# Side-chain replacements in an antibody Fv against ATP phosphoribosyltransferase

The target was ATP phosphoribosyltransferase from Serpula lacrymans var. lacrymans.

Target sequence: MAEDNCSLASDPESRFKLIFLTPKSSTQDILQYLLKKFPRELGSISPQKHSAFITSGMDQYTPGPEANPTIGAPGVEERVDENKVEMVVNGGVEVLRRAVNELKLVHPYEEVGYEVYRLECTS

Starting Fv, with heavy (HC) and light (LC) chains each numbered sequentially: VH: QVQLQESGPGLVKPSETLSLTCTVSGGSISNEDWSWVRQPPGKGLEWIGYIKFSGKVYYNPSLKSRLTISVDMSKSQFSLTLSSATAADTAVYYCARNMGLKYPGSLEYWGQGTLVTVSS VL: DIVMTQSPLSLPVTPGEPASISCRSSQSLQNDDDLLFLAWYLQKPGQSPQLLIYLNELNHSGVPDRFSGSGSGTDFTLKISRVEAEDVGVYYCMQTLQYPPTFGQGTRLEIK

In silico complex, binder last:
């Protein structure tokens, strides 16, 4: 009958990996905010809850000519120490859209570096 | 862990410039926003202004004409000057670090505060 | 400037009992994205202020769950479910929606 496996992106059982960059000092504040707003949908991997994977790294970029960069100046290459945060999003694409909107709302940068990957069902 | 320490003269004569420095240790001064708040003895808190790590500064309009806030990255310090001091400027002055969220108003770490008295 | 009004100004409490502090703003602290721009601070005797609650309802790191913030629009409440001796001090609300940020006049919590 209904399979627990793969589903369309609009399916409320669809799962995603949300990956975003943030200043190190903002990491825990952003995580606390997102997990409070989405206590069941973000970071939950049965049997664990509120899981995120955090990697320290360096973001290299050049702000565009019309940007209002938080760090550096338009047109100048910058290298900034940041964290990359990875979280599972449960509850389908509508939850994902809401979570990305909340991330952008509280993230200190005007342009938030993030990626989203749809997770395949394997069971 | 970030620590903040205010320093400067405790006594300032009327009409002279009040100058304070906040020294940041146990963390970077880069990539953060920094605020000044004051508290007259026995009274409540008044926000003075803050400087974003971009260098942009925001001042309380009531003080703006007399204020300067700046950062010295090489010394891990940020500073406050308030010209033309009056007795109304007598207060405990606190420096603070803003939270790392887009919204600048919440002050998560505070210095111990330093009393500045404006008196002849 | 947005005026912040706290009540009561003095709050004597028996240890172990709940406490509730009210804060009212002269205009809504909700932005177009339904965020509530209110923070709560505690200033213990002889100390600098410490952040308790930000965005009305989120506890800052290390703040016990017995502290909670609630409210909307112009009316906000800080609740302490069970007051402890270490909770003595002056509580301030602060709006962060509009420059300049402004504080309430403070509520002194005392153990009777």
């Amino acid at each position: 009958m209904a399979e627990d496996n793969c589903s369309l992106a609009s399916d409320p059982e669809s799962r995603f990996k949300l990956i975003f960059l943030t200043p190190k000092s903002s990491t825990q504040d952003i995580l606390q905010y997102l997990l409070k707003k989405f206590p069941r949908e973000l970071g939950s991997i049965s049997p664990q809850k509120h899981s995120a994977f955090i990697t320290s790294g360096m973001d290299q970029y050049t702000p565009g000519p019309e940007a209002n960069p938080t760090i550096g100046a338009p047109g100048v290459e910058e290298r900034v120490d940041e964290n990359k945060v990875e979280m599972v999003v449960n509850g389908g694409v509508e939850v994902l859209r809401r979570a990305v909107n909340e991330l952008k709302l509280v993230h200190p940068y005007e342009e938030v570096g993030y990626e989203v990957y749809r997770l395949e069902c394997t069971s | 862990q970030v620590q903040l320490q205010e320093s400067g003269p405790g006594l300032v004569k009327p009409s002279e410039t009040l100058s304070l420095t906040c020294t940041v240790s146990g963390g970077s001064i880069s990539n953060e926003d920094w605020s000044w708040v004051r508290q007259p003895p026995g009274k409540g808190l008044e926000w003075i202004g803050y400087i974003k790590f971009s260098g942009k500064v925001y001042y309380n309009p009531s003080l703006k004409s007399r204020l300067t806030i700046s950062v010295d990255m090489s010394k891990s310090q940020f500073s406050l000057t308030l010209s033309s001091a009056t007795a109304a400027d007598t207060a405990v002055y606190y420096c603070a670090r803003n939270m790392g969220l887009k919204y600048p108003g919440s002050l998560e770490y505070w210095g111990q505060g330093t009393l500045v008295t404006v008196s002849s | 400037d947005i005026v912040m009004t706290q009540s009561p100004l003095s709050l004597p409490v028996t240890p172990g009992e709940p406490a509730s502090i009210s804060c009212r703003s002269s205009q809504s602290l909700q932005n177009d994205d339904d965020l509530l721009f209110l923070a709560w601070y505690l200033q213990k005797p002889g100390q600098s202020p410490q952040l308790l609650i930000y965005l009305n309802e989120l506890n800052h790191s290390g703040v016990p769950d017995r502290f909670s913030g609630s409210g909307s629009g112009t009316d906000f409440t800080l609740k302490i479910s069970r007051v402890e001796a270490e909770d003595v001090g002056v509580y301030y609300c602060m709006q962060t929606l509009q420059y300049p940020p402004t504080f309430g006049q403070g509520t002194r919590l005392e153990i009777k």

All structures and outcomes came from comparing computed models, and none was measured.

## LC p.Asp33Asn and LC p.Tyr54Asn

With LC p.Asp33Asn and LC p.Tyr54Asn, engagement of the target was predicted to be impaired. In the starting design, the first baseline, LC Asp33 in CDR-L1 lay against target Leu105, and framework residue LC Tyr54 hydrogen-bonded to target Gln32. The candidate could not be placed reliably on the target. Losing the large tyrosine ring was a plausible cause, but the two effects could not be separated.

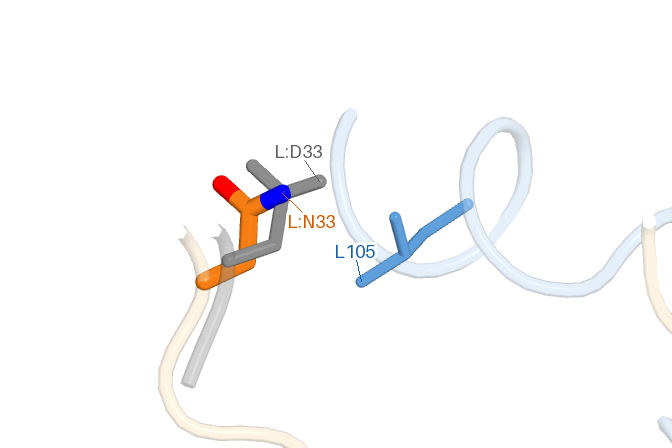
LC p.Asp33Asn is overlaid on the baseline pose near target Leu105, with the old side chain gray, the new one orange and the target blue. These views use one predicted model apiece and draw its polar contacts as dashes; only those that persist from model to model count as bonds in the text.

## LC p.Tyr54Phe and LC p.Glu57Asp

Given LC p.Tyr54Phe and LC p.Glu57Asp, the Fv was expected to bind better, and both replacements entered the baseline. Without the hydroxyl, LC Phe54 lost the hydrogen bond and only grazed target Gln32 and Tyr33. Neither acid at LC position 57, in CDR-L2, made a lasting contact, and HC Tyr103 no longer rested on target Leu105. The contacts did not explain the gain, although the hydrogen bond was evidently dispensable.

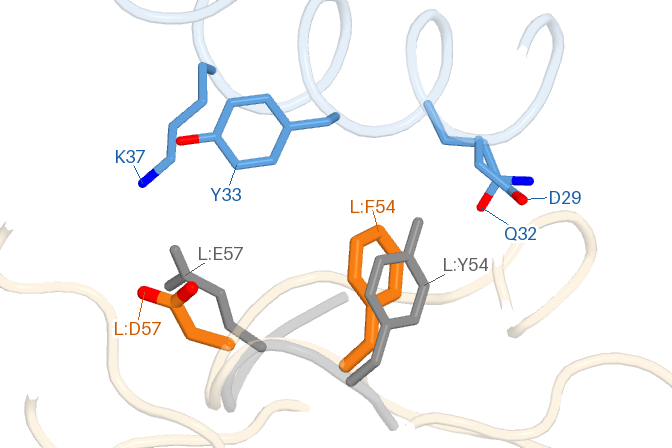
LC p.Tyr54Phe and LC p.Glu57Asp are shown with target Asp29, Gln32, Tyr33 and Lys37.

## LC p.Asp33His and LC p.Asn59Arg

The candidate carrying LC p.Asp33His and LC p.Asn59Arg looked neither better nor worse than the baseline in predicted binding, and was not kept. LC His33 met target Leu105 as the aspartate had, suggesting that this contact needed no negative charge. In CDR-L2, LC Asn59 had brushed target Gln32 and Lys36, whereas arginine brushed only Gln32. HC Tyr103 regained its contact with target Leu105, without net benefit.

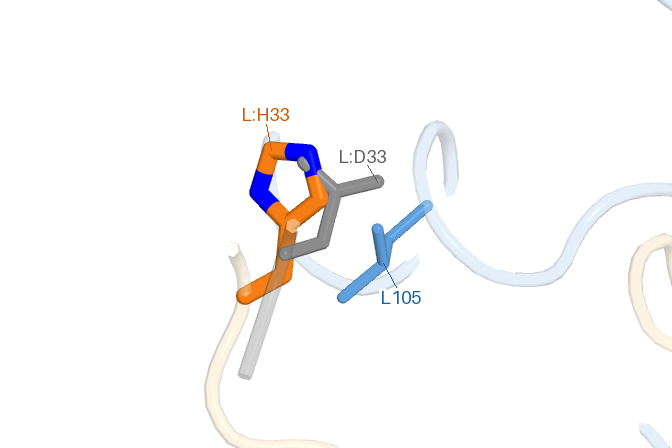
LC p.Asp33His is shown beside target Leu105.

## HC p.Phe53Arg and LC p.Leu58Gln

HC p.Phe53Arg with LC p.Leu58Gln was marked as probably a much worse binder, and was discarded. HC Phe53 in CDR-H2 had rested on target Thr70 and Ile71, while LC Leu58 in CDR-L2 had packed against target Tyr33 and Lys36. No dependable model of the complex emerged. Two hydrophobic side chains had become polar at once, so this comparison could not assign the loss to either.

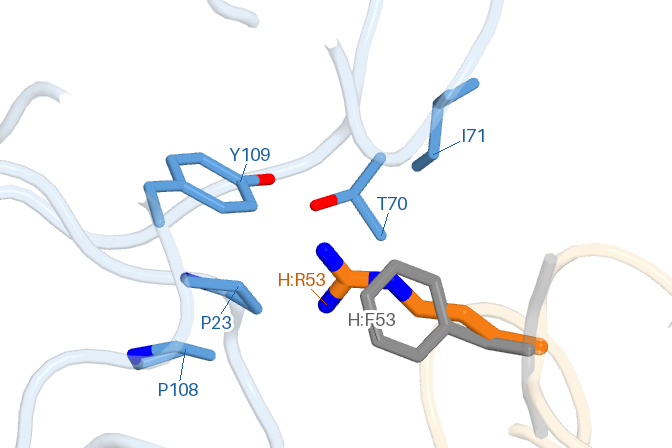
HC p.Phe53Arg is overlaid on the baseline pose near target Pro23, Thr70, Ile71, Pro108 and Tyr109.

## HC p.Gly100Leu

The predicted verdict on HC p.Gly100Leu was improved binding, and the candidate became the baseline. HC Gly100 in CDR-H3 had offered backbone hydrogen bonds to target Ser26 and Asp29. Leucine kept the first, lost the second and added packing against target Pro23 and Pro108. Its side chain probably covered a nonpolar patch that glycine had left bare.

Other contacts shifted too. HC Lys102 gained packing with target Leu105 and LC Phe54 with target Asp29, while HC Leu101 loosened from target Asp29, Ile30 and Val106.

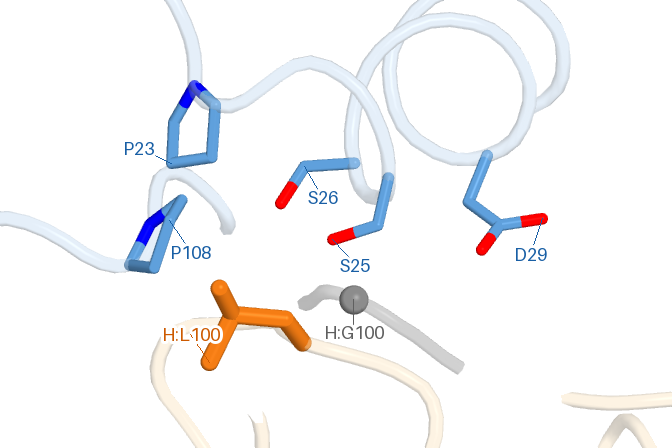
HC p.Gly100Leu is shown among target Pro23, Ser25, Ser26, Asp29 and Pro108.

## HC p.Leu101Ile and LC p.Leu35Tyr

With HC p.Leu101Ile and LC p.Leu35Tyr, engagement was predicted to be severely impaired, and the baseline stood. HC Leu101 in CDR-H3 had made only glancing contacts with target Asp29, Ile30, Val106 and Pro108. LC Leu35 in CDR-L1 had bridged two helical target residues, Tyr33 and Leu105. The candidate's binding position was uncertain. Tyrosine may have been too bulky there, or the branching of isoleucine near the backbone may have disturbed CDR-H3.

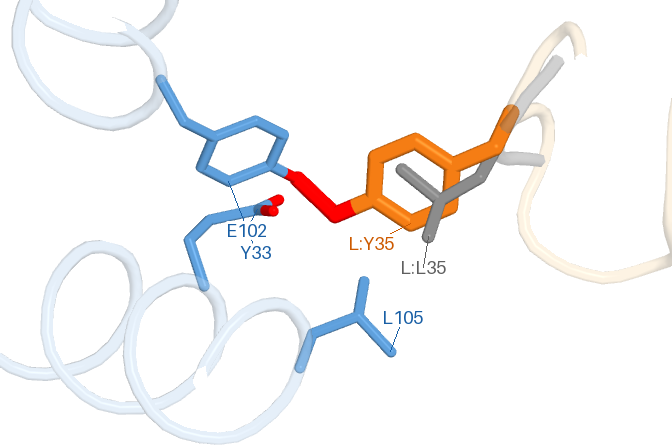
LC p.Leu35Tyr is shown with target Tyr33, Glu102 and Leu105.

## HC p.Lys102Phe

Given HC p.Lys102Phe, the Fv was expected to bind far worse, and lysine was retained. HC Lys102 in CDR-H3 had hydrogen-bonded to the backbone of target Lys104, packed against target Leu105 and Val106, and shared a backbone-to-backbone hydrogen bond with Val106. Phenylalanine yielded no trustworthy pose. The site appeared to need a long, flexible chain ending in a hydrogen-bond donor, which a rigid ring could not supply.

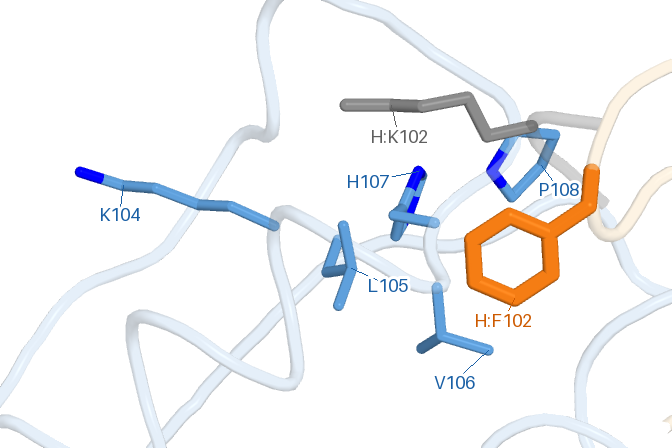
HC p.Lys102Phe is shown beside target residues Lys104 through Pro108.

## HC p.Phe53Arg

The HC p.Phe53Arg candidate looked about equal to the baseline in predicted binding, and was not adopted. Arginine kept the contact with target loop residue Thr70 but lost that with Ile71. An aromatic ring therefore seemed unnecessary here. Although the baseline had since changed, this result pointed to LC p.Leu58Gln as the likelier cause of the fourth candidate's decline.

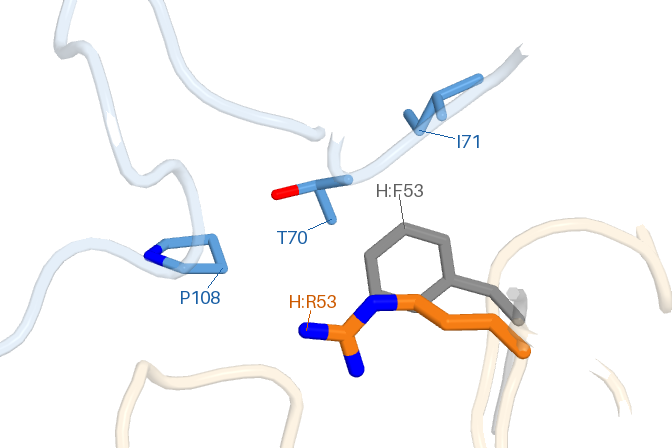
HC p.Phe53Arg is shown with target Thr70, Ile71 and Pro108.

## HC p.Lys102Ser and LC p.Asp33Ile

HC p.Lys102Ser with LC p.Asp33Ile was assessed as probably a far weaker binder, and neither replacement was kept. The modelled complex was too uncertain to assign contacts. Serine was presumably too short to reproduce the reach of HC Lys102 along target Lys104, Leu105 and Val106. That reading agreed with the phenylalanine result, but LC Ile33, replacing a residue that touched target Leu105, might also have contributed.

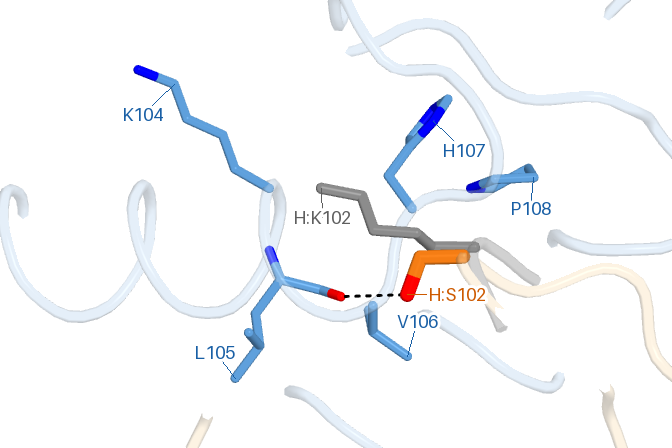
HC p.Lys102Ser is shown beside target residues Lys104 through Pro108.

## LC p.Leu55Val

The computed verdict on LC p.Leu55Val was greatly reduced binding, so the baseline was unchanged. LC Leu55 in CDR-L2 had pressed against target Tyr33, whereas valine held no stable contact with the target. Both side chains were hydrophobic, but valine was one carbon shorter and apparently could not reach the ring.

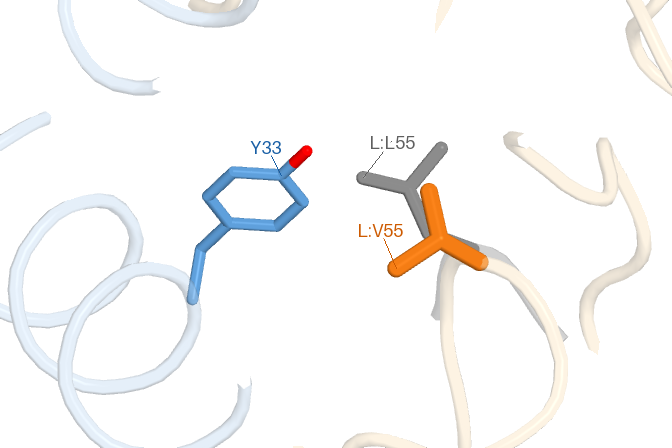
LC p.Leu55Val is shown beside target Tyr33.

## LC p.Leu58Gln

With LC p.Leu58Gln alone, engagement was predicted to be strongly impaired, and the candidate was set aside. Glutamine still lay against target Tyr33 and Lys36, but a polar amide probably suited the ring and the lysine's hydrocarbon stem less well than leucine did. Elsewhere, LC Leu35 lost target Leu105 and LC Phe54 lost target Asp29, while HC Leu101 regained Asp29. Keeping the same neighbours had not preserved the quality of the fit.

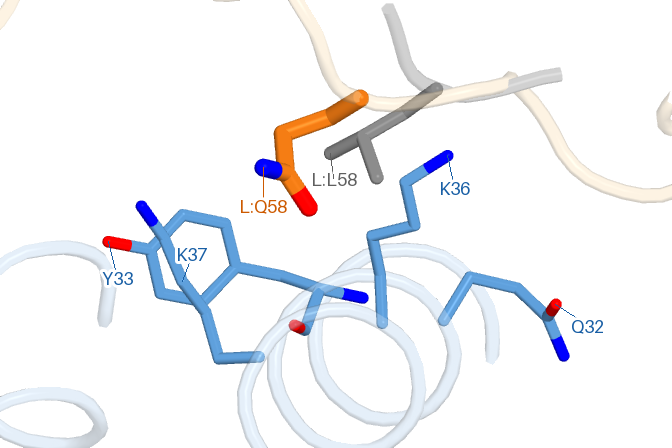
LC p.Leu58Gln is shown with target Gln32, Tyr33, Lys36 and Lys37.

## HC p.Arg97Pro and LC p.His60Asn

Given HC p.Arg97Pro and LC p.His60Asn, the Fv was expected to bind much worse, and both were dropped. HC Arg97 in CDR-H3 had only skimmed target Ser25, as LC His60 in CDR-L2 had target Asp29. Such light contacts hardly explained why no reliable pose remained. Proline, which restricts the backbone, may have distorted the base of CDR-H3, although its effect was not isolated.

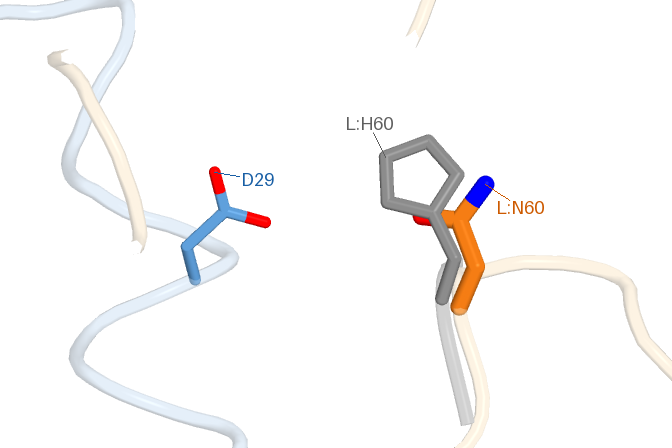
LC p.His60Asn is overlaid on the baseline pose beside target Asp29.

## HC p.Ser30Arg and LC p.Leu58Val

The candidate with HC p.Ser30Arg and LC p.Leu58Val looked like a better binder in the prediction, and became the baseline. HC position 30 in CDR-H1 made no persistent contact before or after. LC Val58 kept leucine's contacts with target Tyr33 and Lys36 and added target Gln32. Nearby, LC Phe54 gained packing with target Gln32, LC Asp57 met target Lys36, and LC His60 hydrogen-bonded to target Asp29.

A smaller side chain that remained nonpolar may have let CDR-L2 settle closer to the helix. The contacts favored that explanation, but a contribution from HC Arg30 could not be excluded.

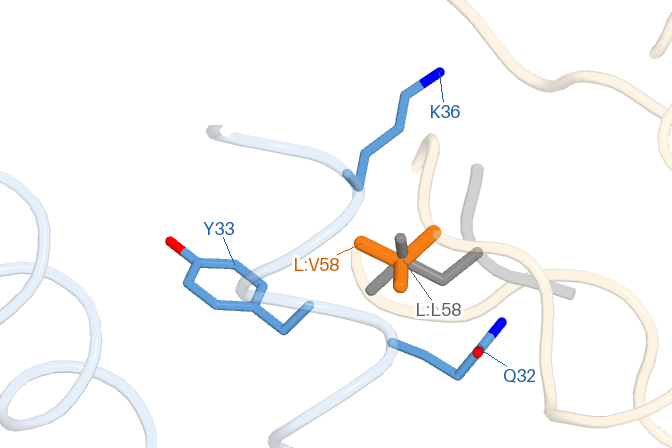
LC p.Leu58Val is shown with target Gln32, Tyr33 and Lys36.

## HC p.Glu108Gln and LC p.Asp33Asn

HC p.Glu108Gln with LC p.Asp33Asn was rated as probably neutral for binding, and was not carried forward. HC Glu108 in CDR-H3 had placed a negative charge near target Asp29, and glutamine exchanged this repulsion for a hydrogen bond. LC Asn33 still touched target Leu105. HC Lys102 gained a hydrogen bond to the backbone of target His107, while LC Phe54 lost its packing with target Gln32. Seemingly better local chemistry thus brought no overall gain.

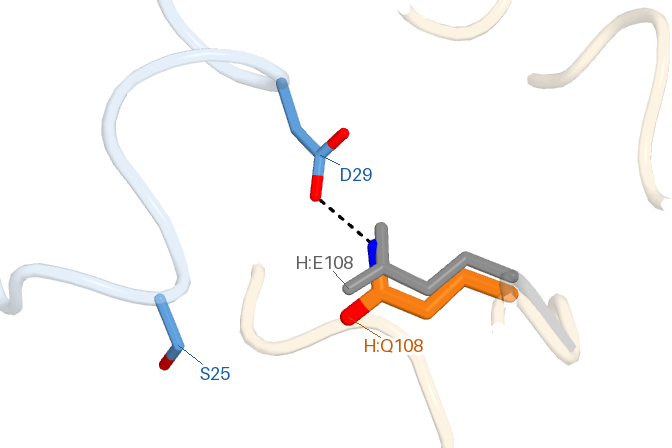
HC p.Glu108Gln is shown with target Ser25 and Asp29.

## LC p.Phe54Met and LC p.Asp57Lys

The predicted verdict on LC p.Phe54Met with LC p.Asp57Lys was sharply reduced binding, and the baseline held. LC Phe54 had packed against target Asp29 and Gln32. LC Asp57 had touched target Lys36 and, in this baseline, formed a salt bridge with target Lys37. The candidate had no well-defined pose. Placing a positive charge beside two lysines was a likely liability, though loss of the ring may have added to it.

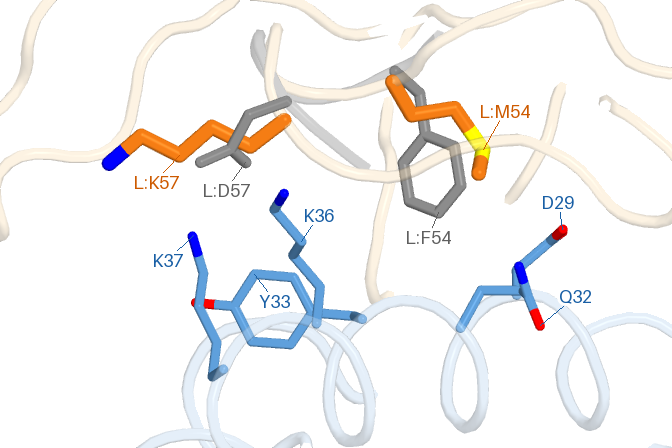
LC p.Phe54Met and LC p.Asp57Lys are overlaid on the baseline pose near target Asp29, Gln32, Tyr33, Lys36 and Lys37.

## LC p.Phe54Ser

With LC p.Phe54Ser, engagement was predicted to be impaired, and phenylalanine stayed. Serine gave up the packing against target Asp29 and Gln32 and made no consistent contact of its own. The backbone hydrogen bond from LC Asn59 to target Gln32 also disappeared, as did the bond from LC His60 to target Asp29. The ring thus seemed to support neighbouring CDR-L2 contacts, consistent with the declines in the candidates carrying asparagine or methionine here.

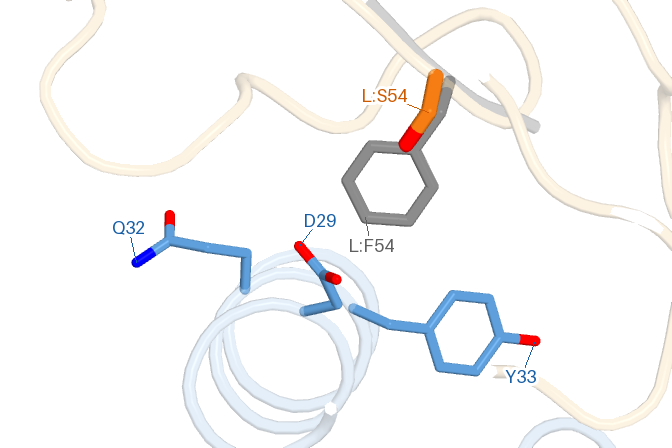
LC p.Phe54Ser is shown with target Asp29, Gln32 and Tyr33.

## The resulting design and the target's preferences

The best design combined HC p.Ser30Arg, HC p.Gly100Leu, LC p.Tyr54Phe, LC p.Glu57Asp and LC p.Leu58Val. It had a confidently modelled interface and was predicted to bind far better than the starting Fv.

Final sequence: VH: QVQLQESGPGLVKPSETLSLTCTVSGGSIRNEDWSWVRQPPGKGLEWIGYIKFSGKVYYNPSLKSRLTISVDMSKSQFSLTLSSATAADTAVYYCARNMLLKYPGSLEYWGQGTLVTVSS VL: DIVMTQSPLSLPVTPGEPASISCRSSQSLQNDDDLLFLAWYLQKPGQSPQLLIFLNDVNHSGVPDRFSGSGSGTDFTLKISRVEAEDVGVYYCMQTLQYPPTFGQGTRLEIK

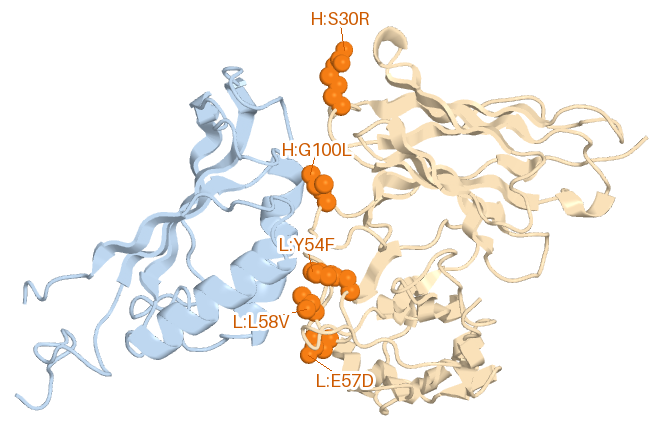
The whole final complex is shown with the target pale blue, the binder pale orange and the side chains that differ from the start as orange spheres.

Along the target helix from Asp29 to Lys37, the predictions favored closely fitted nonpolar side chains: an aromatic ring at LC 54, the reach of leucine at LC 55, and a compact hydrophobic residue at LC 58. An acid at LC 57 complemented target Lys36 and Lys37. In CDR-H3, they favored leucine at HC 100 against target Pro23 and Pro108, and lysine at HC 102 along target Lys104 to Val106. HC 53 tolerated arginine, and LC 33 accepted histidine or asparagine within neutral pairs.

The clearest changes to avoid were shortening LC Leu55, making LC 58 polar, removing the ring at LC 54 and exchanging HC Lys102 for phenylalanine. Lysine at LC 57, tyrosine at LC 35, proline at HC 97 and serine at HC 102 were also suspect, although each appeared only alongside another replacement.